# Editing a minibinder against an Imm63 immunity protein

The target was an Imm63 family immunity protein from Clostridium. Its site combined helical residues, including E83, W86, N87, C90, K91, W99 and K100, with loop residues such as Y42, D43, M44 and R61.

Target sequence: MKIYNIDEIYTEVISLLRMTKIFDLDEHTKIVSNTIYSTMHYDMNPYLVVENEYILRVNERGNIIIEYRTKDIDEALYWILSEISWNISCKVINGDNDWKIQNSNRKTLVEKLFKDICYKYYDWYKRDRNIFNFNNSDFYNS

The starting binder had 63 residues and three helices, with most of its contacts on the third.

Starting binder: SLKKIVEELKEETKDDPELKKMYEYLEELYDSAEKNNDYSDEMMNRIIKRADYIIDQIEKRKQ

Backbone model:
Amino acid sequence: MKIYNIDEIYTEVISLLRMTKIFDLDEHTKIVSNTIYSTMHYDMNPYLVVENEYILRVNERGNIIIEYRTKDIDEALYWILSEISWNISCKVINGDNDWKIQNSNRKTLVEKLFKDICYKYYDWYKRDRNIFNFNNSDFYNS
Amino acid sequence: SLKKIVEELKEETKDDPELKKMYEYLEELYDSAEKNNDYSDEMMNRIIKRADYIIDQIEKRKQ
């Protein structure tokens, strides 16, 4: 199974996001590049490392608190798209109202983004409700 | 508004050791932002993500 390098993942992510009505090439491409190419990994920010497999990580206080290893490009794309989509939603949904309403609207926006991209990722996001709950072991059972 | 949700989560998590541990990390992040006057989009997003995770965990435990 081919493991796509980070540049190929960037290209695919842009291609997928362009399928959505919400993605703005001028406003949001920097979010994509910063998320995919940054070597600085802030706490609670999902990131992707590519070696001979995809490594899906979250750090906290210098420690890795979530780590999944997979050769499935769909899992890698779902993982990093979830972070990118959340960051886009934070720019789009930024009113001064009730925090819980804003947060619900952000999740709804992310769901719409995934629905435009791929029903598989949309179903995964509805299952997880939050990317930190990502549990894909059942998906890999064959 | 953000201060309010942090205070609400403190109360909702105080009696469950695992939830309380998650909340303590949120409190440290929030206090760091206040101490350093760091209200950047990046810092606010980190706080929002953690708060959302705690809320989701609270809801899971009620089911």

Every structure here was computed, and each edit's effect was inferred from a model's assessment of the interface rather than measured. Edits always refer to the binder, and target residues are identified as such.

## 1. A51→K

Relative to the starting design, A51→K weakened the predicted association. The alanine in helix 3 had rested against target W99, and with lysine the model could not place the binder reliably. A long, charged side chain probably did not fit beside that ring.

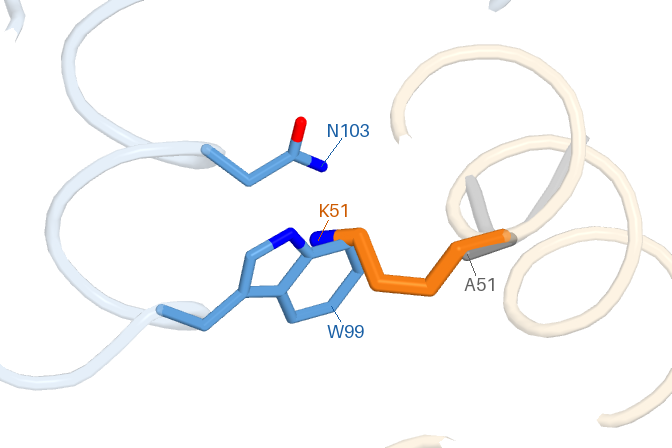
A51→K laid onto the earlier pose near target W99 and N103, with the old side chain gray, the new one orange and target residues blue. Throughout, dashed lines are the polar contacts of just the one model drawn; the text counts only contacts that most of the models share.

## 2. R46→S/A51→G

Predicted engagement by the R46→S/A51→G variant intensified, making it the running best. In helix 3, R46 had touched target Y42 and formed a salt bridge with target D43; serine instead hydrogen-bonded to that aspartate's backbone. Glycine only grazed target W99, while binder L2 gained contact with it. Smaller side chains may have let the helix settle closer, though neither edit was isolated.

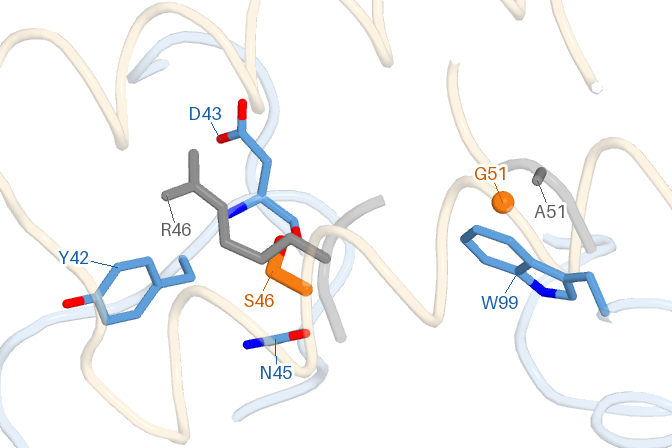
R46→S/A51→G with target Y42, D43, N45 and W99.

## 3. N45→F

The computed verdict on N45→F was improved binding, and the edit was kept. The asparagine in helix 3 had hydrogen-bonded to target N87 and touched C90. Phenylalanine lay across target N87, C90 and K91, suggesting that covering this patch, including the lysine's hydrocarbon stem, was worth more than the hydrogen bond.

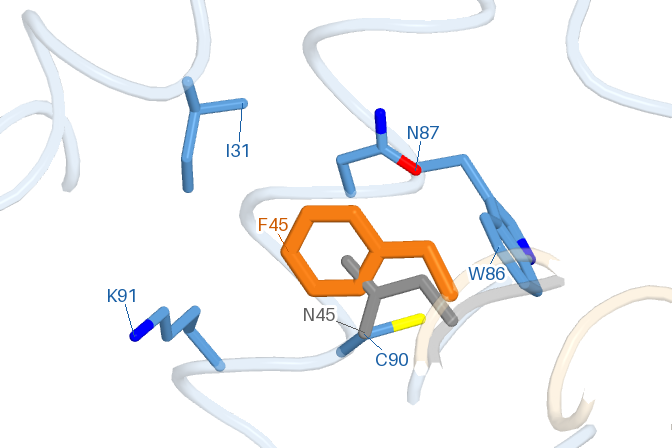
N45→F with target W86, N87, C90 and K91.

## 4. L9→M/K49→Y

Against the running best, L9→M/K49→Y was predicted to give a poorer binder. Position 9 in helix 1 still touched target W99. Tyrosine at 49 replaced a salt bridge to target E83 with a neutral hydrogen bond and lost the bond to target M44's backbone. Removing a positive charge near that glutamate was a plausible cost.

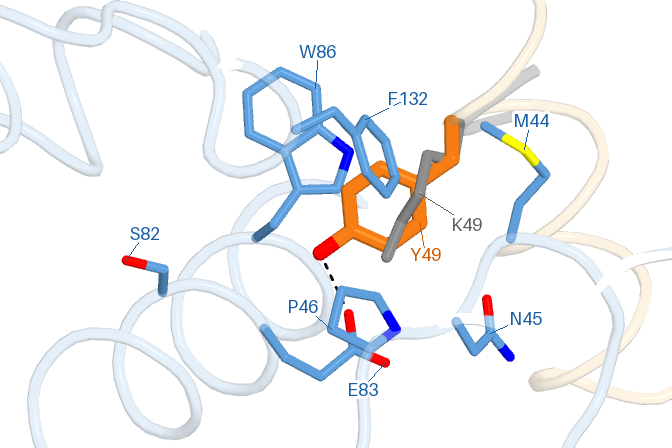
K49→Y with target M44, P46, E83, W86 and F132.

## 5. K49→R/R50→Q

From what the model said, K49→R/R50→Q likely enhanced binding, and both edits were carried forward. Arginine lay along target M44, P46 and W86, exchanging lysine's E83 salt bridge for hydrogen bonds to target N45 and N87. Glutamine at 50 gave up a salt bridge to target E60 and made little contact. Arginine's broad, hydrogen-bonding tip may have outweighed those losses.

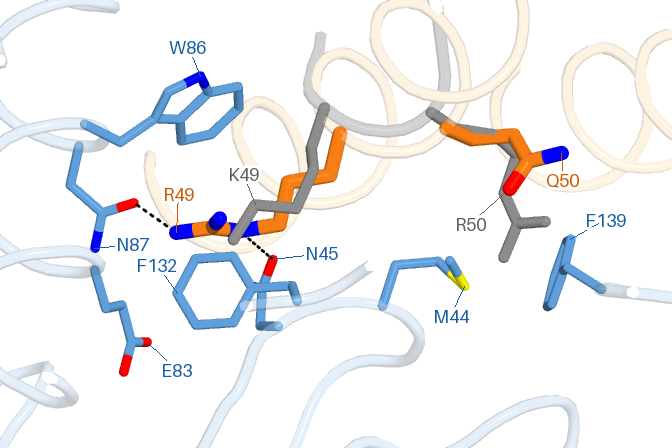
K49→R/R50→Q with target M44, N45, E83, W86 and N87.

## 6. M43→F/F45→N

Relative to the running best, M43→F/F45→N weakened the modelled association. Either side chain at 43 touched target Y42. Asparagine at 45 recovered its hydrogen bond to target N87 but lost contact with K91, as did binder D41. This agreed with design 3's preference for the ring.

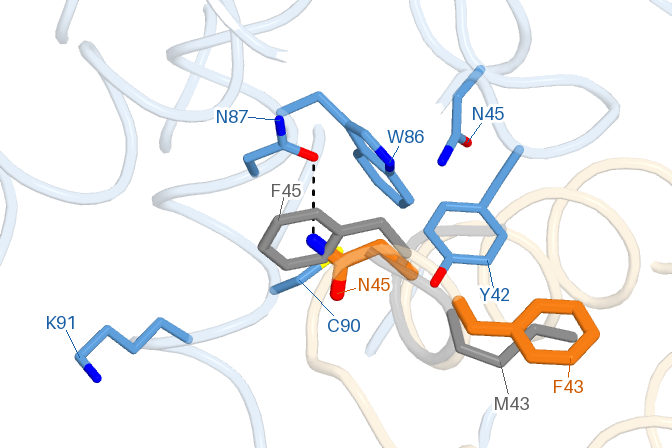
M43→F/F45→N with target Y42, N87, C90 and K91.

## 7. I47→V/K62→V

Predicted engagement by the I47→V/K62→V variant waned sharply. I47 had only brushed target W99, and K62 had sat near the like-charged target K100; neither valine made a lasting contact. The binder shifted position, and its Y25 lost target D43 and R61. The edited residues' slight contacts did not explain so large a drop.

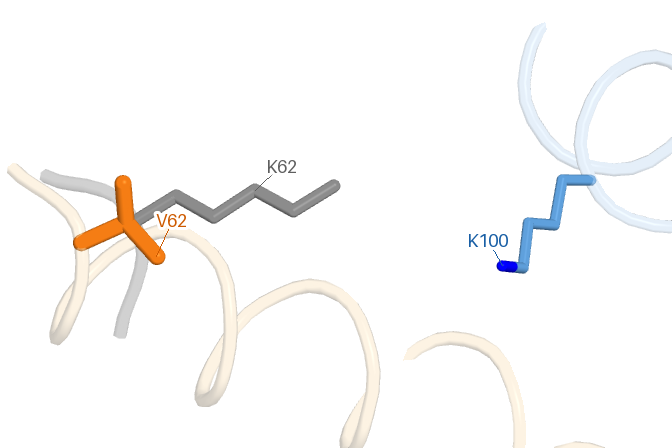
K62→V with target K100.

## 8. L2→G/S40→F

For L2→G/S40→F, the computed verdict was worsened binding. Glycine removed a faint contact with target W99. In the loop before helix 3, phenylalanine could not replace S40's hydrogen bond to target Y42, and binder D38 lost that tyrosine too. The loop seemed to suit small polar groups.

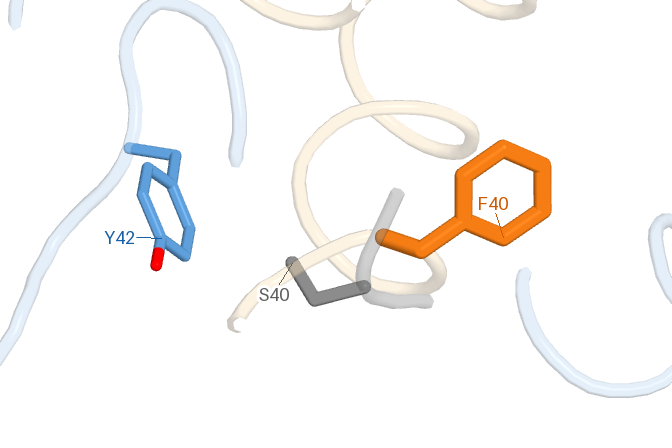
S40→F with target Y42.

## 9. L29→N/D41→Q

L29→N/D41→Q was predicted to leave a far poorer binder than the running best. Asparagine in helix 2 gained a hydrogen bond to target D43, which leucine had only skimmed, but binder Y25 lost its own bond there. Neutral glutamine at 41 gave up the salt bridge to target K91. Either disruption could have contributed.

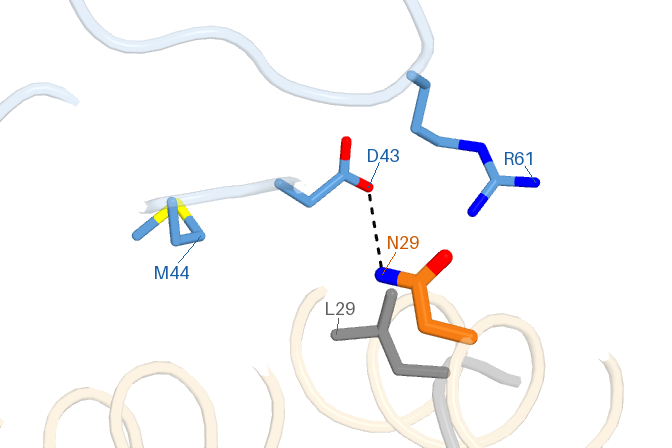
L29→N with target D43, M44 and R61.

## 10. F45→N/G51→A

According to the model, F45→N/G51→A likely diminished binding greatly. Position 45 again lost target K91. Alanine at 51 touched target W99 more fully than glycine had, but binder D52 lost its hydrogen bond to target W86. Even a methyl group may have held the helix away.

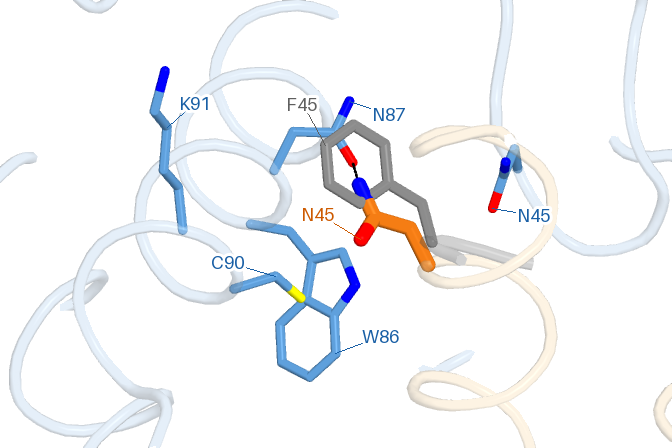
F45→N with target W86, N87, C90 and K91.

## 11. M43→I/D52→N

Compared with the running best, M43→I/D52→N greatly weakened the predicted association. Isoleucine still touched target Y42, although binder D38 and S40 lost their bonds to it. D52 had hydrogen-bonded to target W86, W99 and N103 and paired with R106. Asparagine retained only the N103 bond, suggesting that the charged carboxylate mattered.

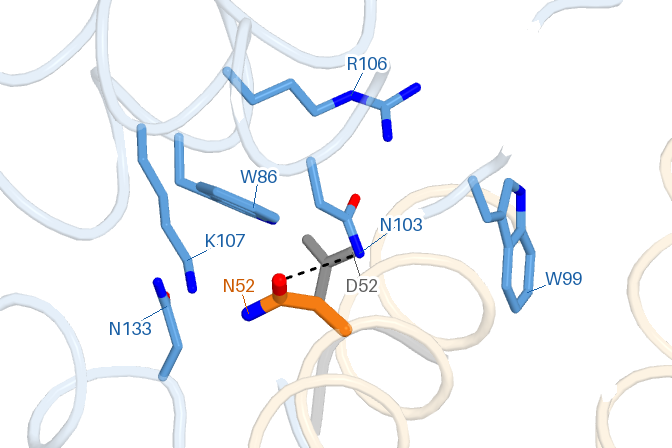
D52→N with target W86, W99, N103 and R106.

## 12. R49→M/Q57→N

Modelled engagement by the R49→M/Q57→N variant waned. Methionine kept contact with target M44 and W86 and reached F132, but could not make arginine's hydrogen bonds to target N45 and N87. Position 57 had no lasting contact either way, making those bonds the likelier cause.

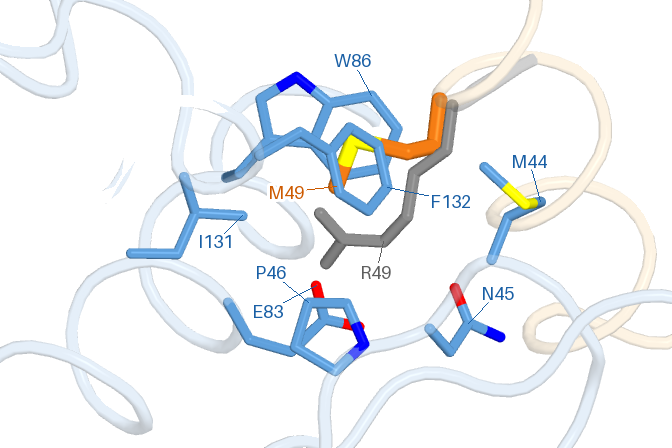
R49→M with target M44, N45, W86 and F132.

## 13. L9→F

The computed verdict on L9→F was roughly steady binding, so leucine stayed. Both side chains rested against target W99, and the larger ring found no new partner. Binder I48 and D52 lost interactions with target W86 at no evident net cost.

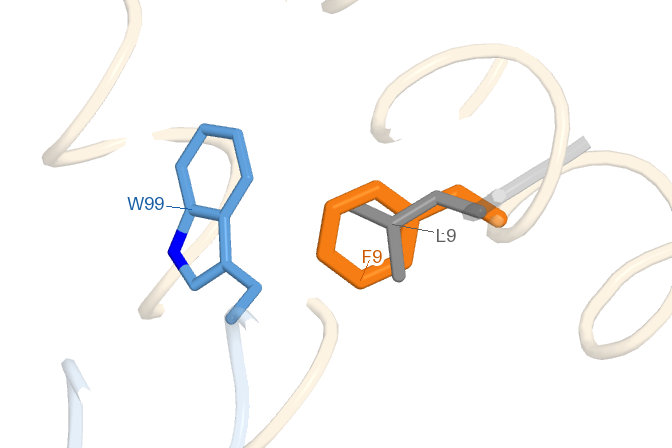
L9→F with target W99.

## 14. I5→V/D52→E

Against the running best, I5→V/D52→E was expected to bind more poorly. Valine in helix 1 still touched target W99. Glutamate at 52 paired with target K107 instead of R106 and lost aspartate's hydrogen bonds. With design 11, this suggested that both length and charge mattered here.

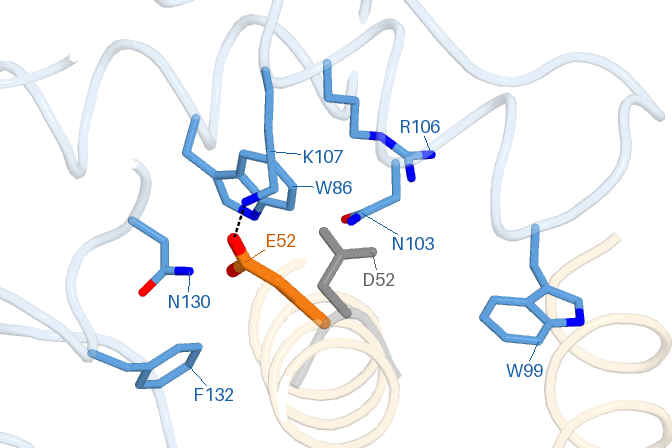
D52→E with target W86, W99, N103, R106 and K107.

## 15. I5→L/K62→E

By the model's account, I5→L/K62→E likely enhanced binding, and it became the running best. Leucine kept target W99 and also reached D98. Glutamate at 62 hardly touched target K100 but removed a like-charge pairing, and binder E59 gained contact with that lysine. Design 7 had also removed that charge, so charge relief alone was no guarantee.

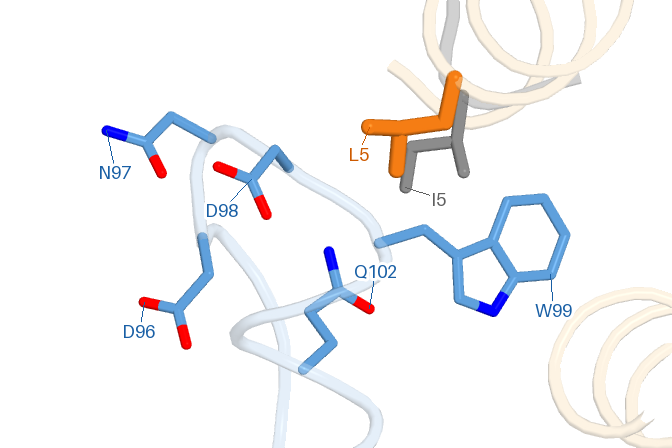
I5→L with target N97, D98, W99 and Q102.

## 16. Y25→F/Y53→E

Relative to the running best, Y25→F/Y53→E barely altered the predicted association and was not kept. Phenylalanine in helix 2 lost the hydrogen bond to target D43 but still lay against M44, E60 and R61. Position 53 swapped a glancing contact with target F132 for a hydrogen bond to target N135. These changes were either minor or offset each other.

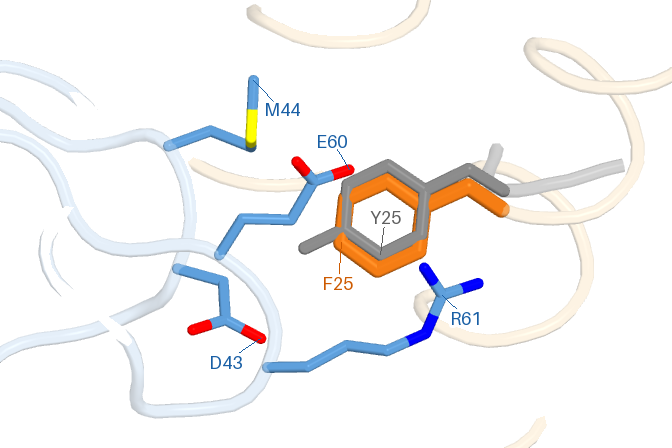
Y25→F with target D43, M44, E60 and R61.

## 17. F45→N/G51→A

With F45→N/G51→A applied to the newer running best, predicted engagement waned sharply. Asparagine kept only a hydrogen bond to target N87, and alanine made no lasting contact. Binder V6 and L26 lost target W99, while L5 lost target D98, consistent with a looser fit around the tryptophan.

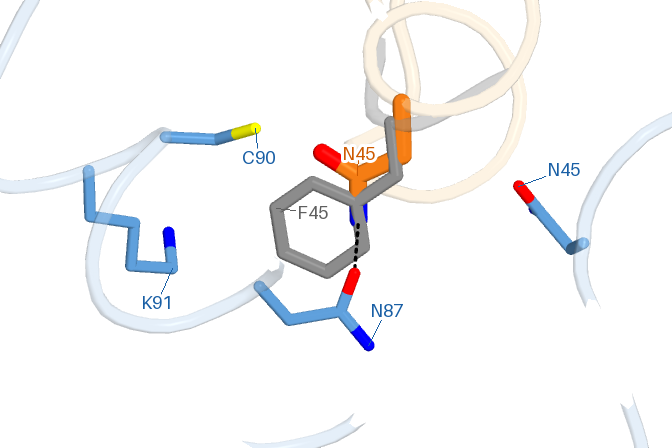
F45→N with target N45, N87, C90 and K91.

## 18. E28→D

For E28→D, the computed verdict was essentially steady binding, and glutamate stayed. Both acids in helix 2 formed a salt bridge with target R61, which apparently tolerated either length.

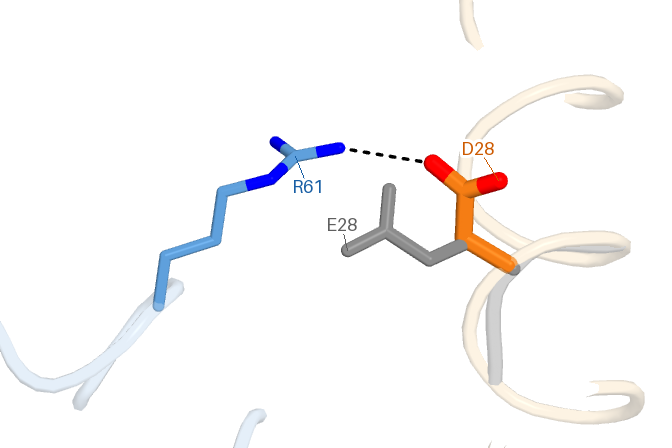
E28→D with target R61.

## 19. E28→W/G51→V

Against the running best, E28→W/G51→V was predicted to make a poorer binder. Tryptophan touched target R61 but gave up the salt bridge. Valine met target W99 while binder V6 and L9 lost it, so bulk at 51 may have displaced helix 1.

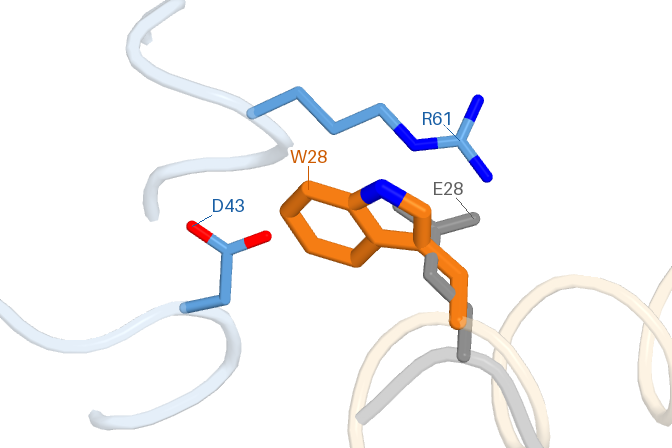
E28→W with target D43 and R61.

## The best design

Design 15 was the best overall, carrying I5→L/N45→F/R46→S/K49→R/R50→Q/A51→G/K62→E. It was predicted to bind far better than the start, with a confidently modelled interface.

Final binder: SLKKLVEELKEETKDDPELKKMYEYLEELYDSAEKNNDYSDEMMFSIIRQGDYIIDQIEKREQ

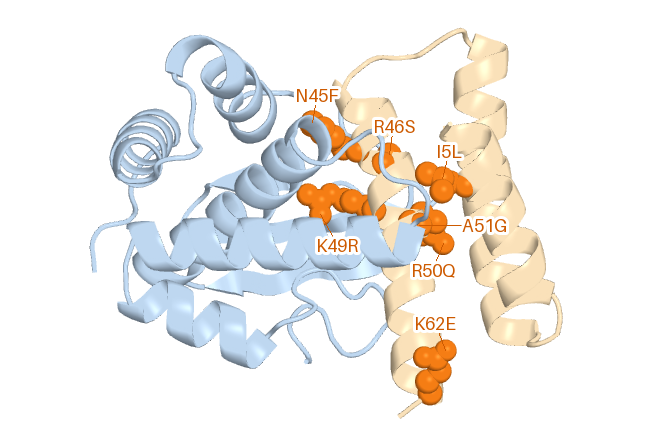
The final complex, with the target pale blue, the binder pale orange and side chains that differ from the start as orange spheres.

## What this target wants

The predictions favored a hydrophobic cradle for target W99, built from binder L2, L5, V6, L9, L26 and I55, with glycine at 51 leaving room. Every variant that enlarged position 51 fared worse, although only lysine was tested alone.

Along helix 3, they favored phenylalanine at 45 over target N87, C90 and K91, the only improvement traced to a single edit. They also favored a small serine at 46, arginine at 49 between target W86 and E83, and aspartate at 52 beside target W86 and R106. Arginine's salt bridge to target E83 was present in the final model, but also in several poorer designs.

Around the edge, the favored design kept polar D38 and S40 for target Y42, a ring at 25 against target M44 and R61, and acids at 28, 41 and 56 for target R61, K91 and K107. The predictions argued against bulk at 40 or 51, asparagine at 45, an uncharged residue at 49, and lengthening or neutralizing D52, though most of that evidence came from paired edits.